The target is a plasmid stabilization protein from Burkholderiales, possibly a single domain of it.

Target sequence: MSFSLKVSPAVKQELEQAYNWYAERSDKAAQAFRDEVLAAFDLVAQHPDRFPLWDDLVRRCVLKHYPYSVYYSIDERVVNILAVGHNRRCAGYWKP

Starting binder sequence: MRRYLKIRYVEGIVSIWEAEDEDEDEDGEYAAPIIIKDDGTYEAINFAELSGELVITTSDGEVYTVDVSDLKKLVEIVKKNKEVKAYLR

Structure prediction before any mutation:
Amino acid sequence: MSFSLKVSPAVKQELEQAYNWYAERSDKAAQAFRDEVLAAFDLVAQHPDRFPLWDDLVRRCVLKHYPYSVYYSIDERVVNILAVGHNRRCAGYWKP
Amino acid sequence: MRRYLKIRYVEGIVSIWEAEDEDEDEDGEYAAPIIIKDDGTYEAINFAELSGELVITTSDGEVYTVDVSDLKKLVEIVKKNKEVKAYLR
């Protein structure tokens, strides 16, 4: 039994920005990013309690091939997608 | 101290994740992407922080030693295997 998803407008903007960053460099990487995000949304909707808590209420699903995570909360039978955020800082995030 | 990595391939990108030790099953926190551009060239984003050689072990037990700067060879190995473990030497 899948929960319904709510995706905030801020998350939609975050996804568009990340997608465009990859698309400027590789259409294939951008498409794979979108596919992996959508698969993560499906997975959290199907198994909302599978992923570890990030704080008291918010859970975190880390992507396999991209430095992004899906942050979500559960409210009754709804999964709220709160953020799709970069695991590290933006510029210079590889630096120690 | 030896740095252990998991390196993964999906079409268009190779991602590099730093593990805490050799047997770490979790991915760790860091990814340094190598973008496989549409024209077939490679863009390694913030990859200059790594130097030396990668000792790569595949799931079927083969071992490769690849200079970190040899992006073509690295991508070929990871693309064939989808995921490999490695350490910096």

All structures and binding outcomes here are computed predictions, not laboratory measurements.

Round 1 makes the replacement I13F in the binder's second strand, and it is predicted to impair binding. In the parent, the best design so far, I13 rests against target Y66. The variant cannot be placed on the target with confidence, perhaps because the rigid ring needs more room than isoleucine. The starting design remains the parent.

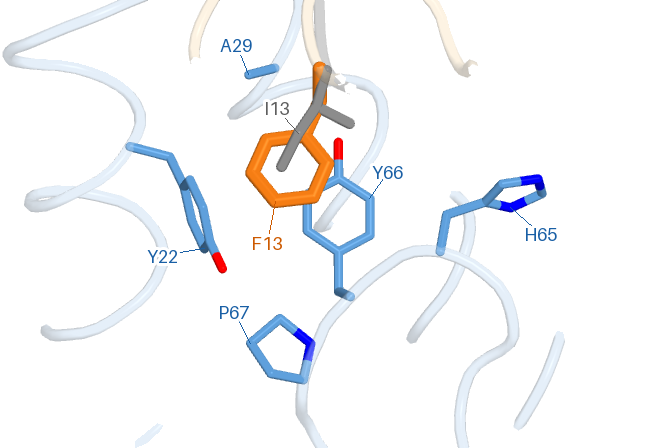
I13F near target Y22, H65, Y66 and P67, with the old side chain in gray, the new one in orange and target residues in blue. Each close-up shows one of several predicted models, with close polar atoms joined by dashes; only those that persist from model to model count as bonds in the text.

In round 2, the loop replacement N46G ranks level with the parent and is not kept. N46 only grazes target G92, and glycine makes no lasting contact, so there seems to be little here to lose.

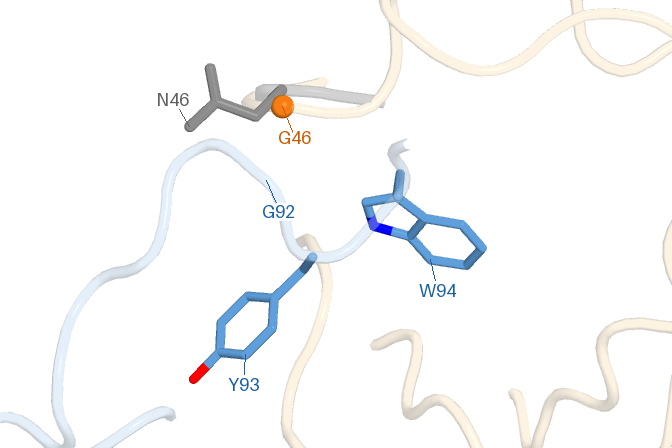
N46G with target G92, Y93 and W94.

Round 3 tries E43R in the fourth strand, which is predicted to weaken binding greatly. E43 forms a salt bridge with target R25, whereas the variant has no reliable bound arrangement. Reversing the charge probably turns an attraction into a repulsion, and the parent keeps its glutamate.

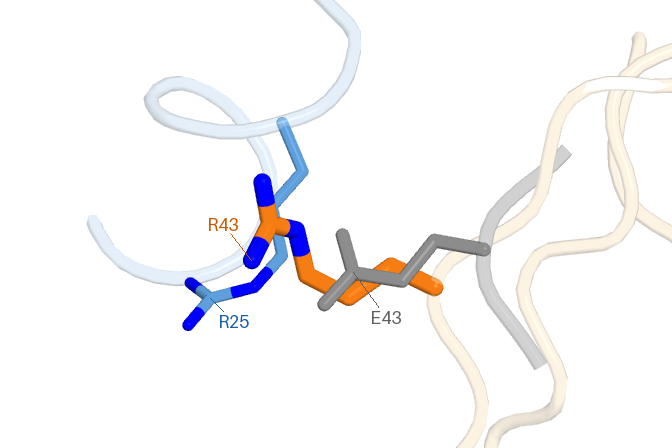
E43R, laid onto the parent's pose, beside target R25.

With R8D in the first strand, round 4 yields what is expected to be a much weaker binder. R8 lies against target H65 and hydrogen-bonds to the backbone of target K64, despite that lysine's nearby positive charge. Aspartate might seem a better match, yet the variant finds no dependable placement. It is probably too short to stand in for arginine and cannot donate the hydrogen bond, so R8 stays.

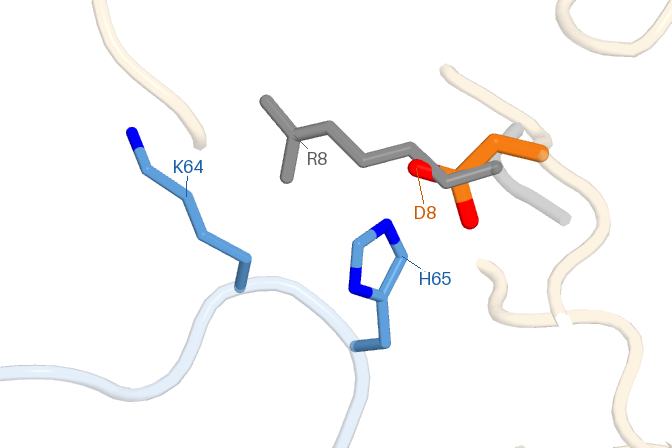
R8D with target K64 and H65.

The round 5 replacement, E11Y, leaves predicted binding essentially unchanged. E11 sits in a loop, touching target K28 and forming a salt bridge with it; tyrosine keeps only the touch. Elsewhere, binder A31 meets target W94, and the bridge from binder E43 to target R25 disappears. Neither salt bridge appears indispensable, though the new contact may compensate. The parent stands.

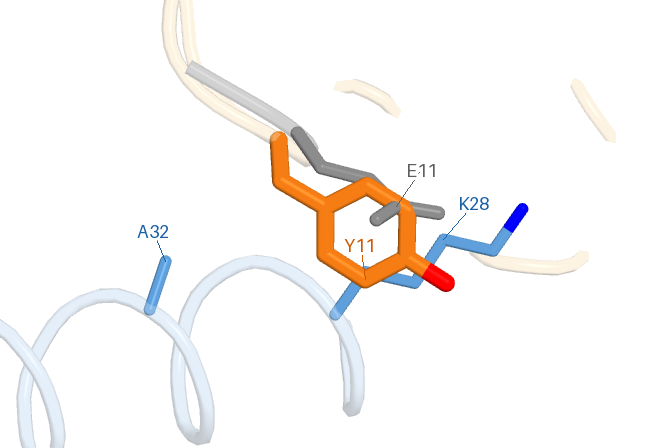
E11Y with target K28 and A32.

Round 6 puts A32M into the binder's third strand, and the variant ranks about the same as the parent. Neither alanine nor methionine holds a stable contact with the target, so the added hydrophobic length apparently goes unused. It is not carried forward.

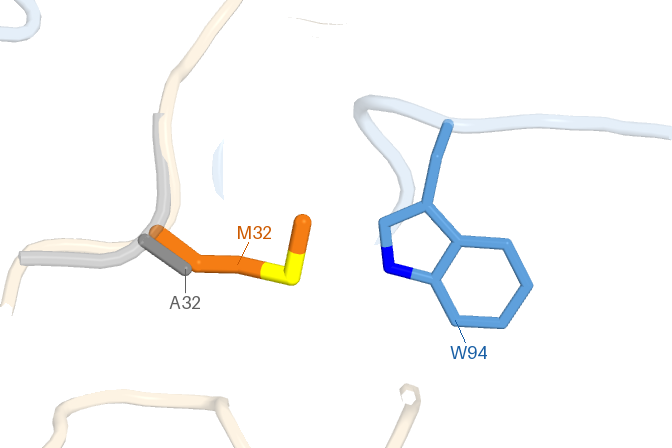
Binder A32M with target W94.

E43W, in round 7, is predicted to impair binding severely and is dropped. Tryptophan cannot form the salt bridge to target R25, and no trustworthy complex emerges. Since round 5 lost that bridge at no net cost, the trouble with both arginine and tryptophan may also involve fitting a larger side chain here.

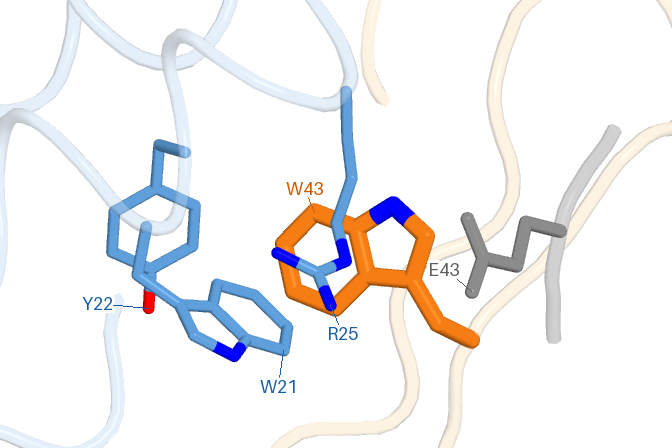
E43W, laid onto the parent's pose, with target W21, Y22 and R25.

Round 8 brings K37H to the third strand, and this variant ranks far lower. K37 merely brushes target R25 and S26, yet with histidine the binder's placement becomes uncertain. Such light contacts do not explain so large an effect. The parent retains lysine.

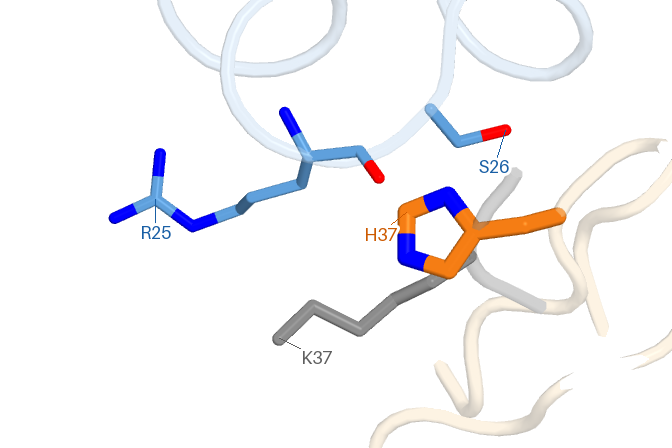
K37H, laid onto the parent's pose, with target R25 and S26.

In round 9, V10N in the first strand is predicted to improve binding. V10 packs against target A32 and H65, while asparagine keeps H65 and lets go of A32. No new hydrogen bond accounts for the gain, although a small polar group may suit the edge of the histidine better than a branched hydrophobic one. This variant becomes the parent.

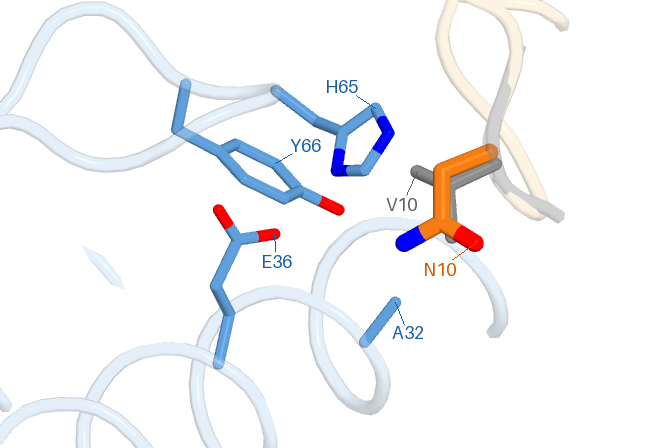
V10N with target A32, E36, H65 and Y66.

Round 10 adds I36T in the third strand, giving what is expected to be a weaker binder. The backbone of I36 hydrogen-bonds to target S26, but threonine hardly reaches that residue, while binder E11 picks up target A32. Because the lost bond belongs to the main chain, the effect is probably indirect, with isoleucine helping to hold the strand in position. I36 is retained.

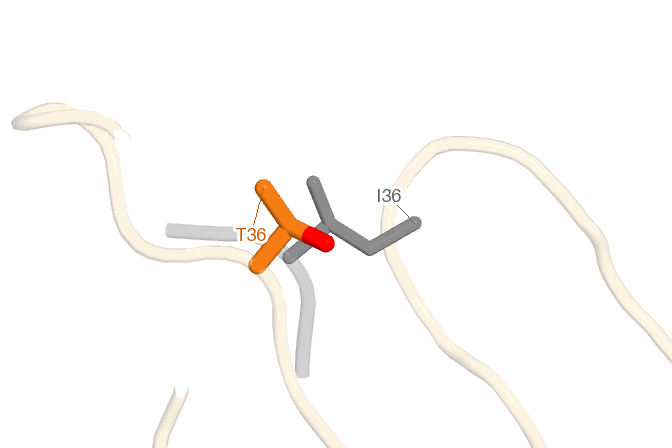
I36T, with no target residue close enough to be drawn.

Round 11 applies I13F to the parent carrying N10, and predicted binding weakens sharply. In place of I13 resting on target Y66, there is again no well-defined complex. The change at position 10 does not seem to make room for the ring, and the parent is unchanged.

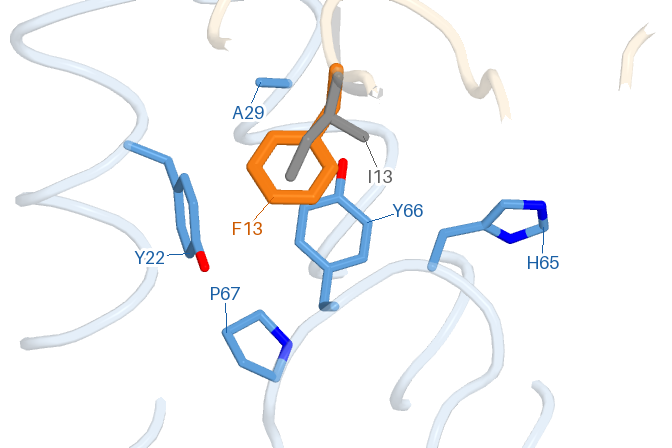
I13F with target Y22, A29, H65, Y66 and P67.

The loop replacement D38S, in round 12, ranks far below the parent. D38 lies against target S26, shares a main-chain hydrogen bond with target R25 and hydrogen-bonds to the backbone of target D27, despite their like charges. With serine the bound arrangement is unresolved. The shorter, neutral side chain probably cannot sustain this network, so aspartate stays.

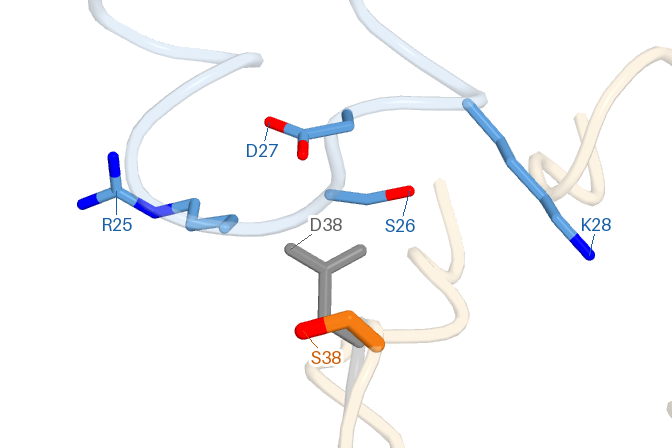
D38S, laid onto the parent's pose, with target R25, S26, D27 and K28.

Round 13 introduces P33E in the third strand, and it is predicted to strengthen binding greatly. Proline has no persistent target contact, whereas glutamate hydrogen-bonds to target Y22 and packs against target P67. A carboxylate is a good partner for a tyrosine hydroxyl, and removing proline also restores a backbone NH, which may help the strand.

The surrounding interface shifts too. Binder S15 gains a hydrogen bond to the backbone of target H65, and binder R8 settles against target K64 as binder W17 loses its hold on that residue. Binder Y30 leaves target Y66 and gains target R88. The benefit may come from this rearrangement as well as from the glutamate's own contacts. The design with N10 and E33 is the new parent.

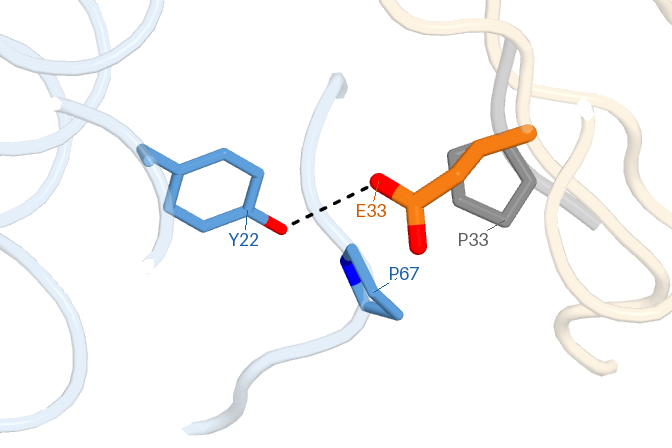
P33E with target Y22 and P67.

On this parent, round 14 tests I13F, which is expected to make a far weaker binder. Where isoleucine touches target Y66, the ring now contacts target Y22, H65, Y66 and P67, and binder N46 and E49 engage target R88, the latter through a salt bridge. However, binder E33 loses Y22 and P67, and binder S15 no longer packs on H65. The ring seems to crowd its neighbors out, consistent with excess bulk on the earlier parents too. Added contacts need not make a better interface, and I13 stays.

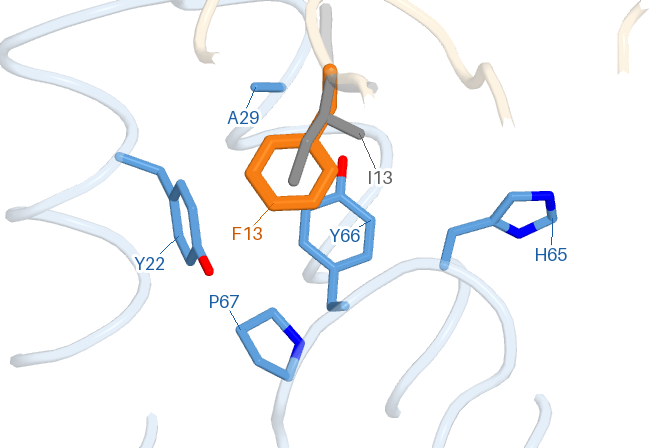
I13F amid target Y22, A29, H65, Y66 and P67.

In round 15, the loop replacement G12D is predicted neither to improve nor to impair binding. Glycine only skims target S26 and A29; aspartate hydrogen-bonds to S26 and leans on target K28. Binder E11 gains target A32, and binder I13 gains target Y22 and A29. Against that, the hydrogen bonds from binder S15 to H65 and from binder I36 to S26 vanish. The exchange appears to even out, and the parent keeps glycine.

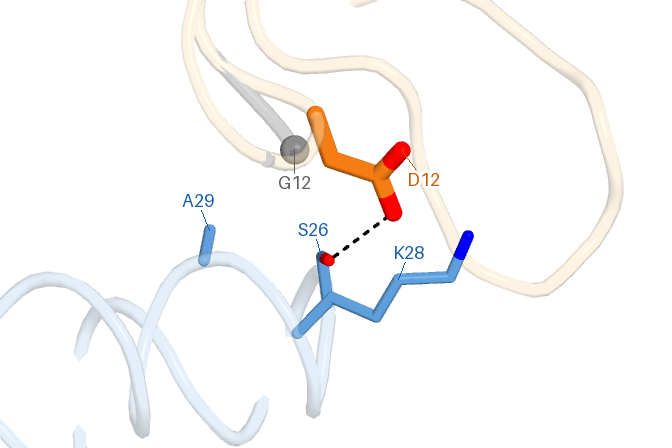
G12D with target S26, K28 and A29.

Y9F in the first strand, tried in round 16, ranks alongside the parent without displacing it. Both rings make only glancing contact with target H65, so the hydroxyl seems to matter little. A new contact between binder E11 and target A32 brings no evident benefit.

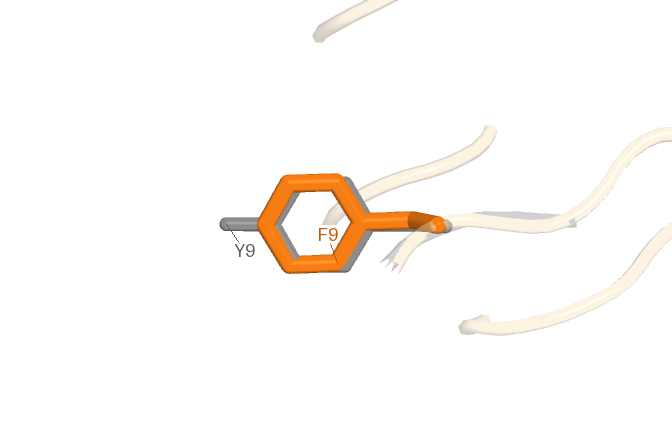
Y9F, with no target residue near enough to be drawn.

Round 17 makes N10Y, which is predicted to weaken binding and is set aside. Tyrosine keeps asparagine's contact with target H65 and adds target A32. Binder E11 also reaches A32, while binder S15 stops packing on H65. Both valine and tyrosine touch A32 and rank below asparagine, suggesting that a compact polar residue fits here better than extra hydrophobic packing.

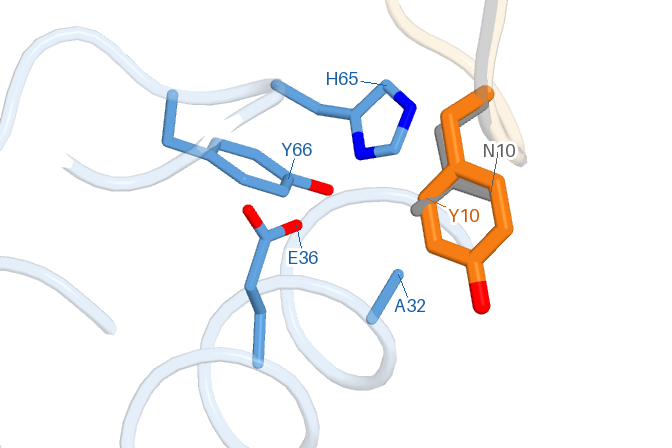
N10Y with target A32, E36, H65 and Y66.

The best design overall is the one from round 13, carrying V10N and P33E. It ranks far higher than the starting design, and its interface is modelled with confidence.

Final binder sequence: MRRYLKIRYNEGIVSIWEAEDEDEDEDGEYAAEIIIKDDGTYEAINFAELSGELVITTSDGEVYTVDVSDLKKLVEIVKKNKEVKAYLR

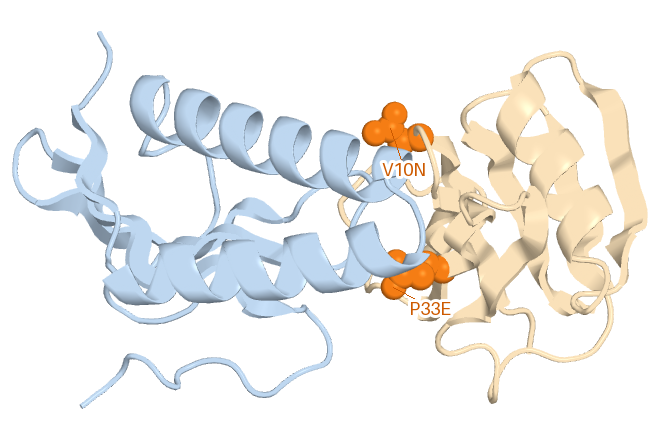
The whole final complex, with the target in pale blue, the binder in pale orange and the side chains that differ from the start as orange spheres.

The predictions favor a binder that holds two neighboring parts of this target. At the target's K64 to P67 loop, they favor a long hydrogen-bond donor at binder position 8, a small polar residue at 10 and isoleucine at 13. Binder S15 and W17 also lie against this loop, and Y30 and A31 extend the interface to target R88, though none of these four was varied. Glutamate at binder position 33, the source of the largest predicted gain, links target P67 to target Y22.

Along the target's W21 to D27 stretch, the predictions favor binder I36 and D38 for hydrogen bonding that involves the main chain, lysine at 37, and an acidic side chain at 43 facing target R25. Binder I35 and I45, also untested, cover target Y22 and W21. The single replacements tried at binder positions 9, 11, 12, 32 and 46 make little predicted difference. The changes to avoid are aromatic rings at binder positions 10, 13, 37 and 43, charge reversal at 8 or 43, and shorter side chains at 36 or 38.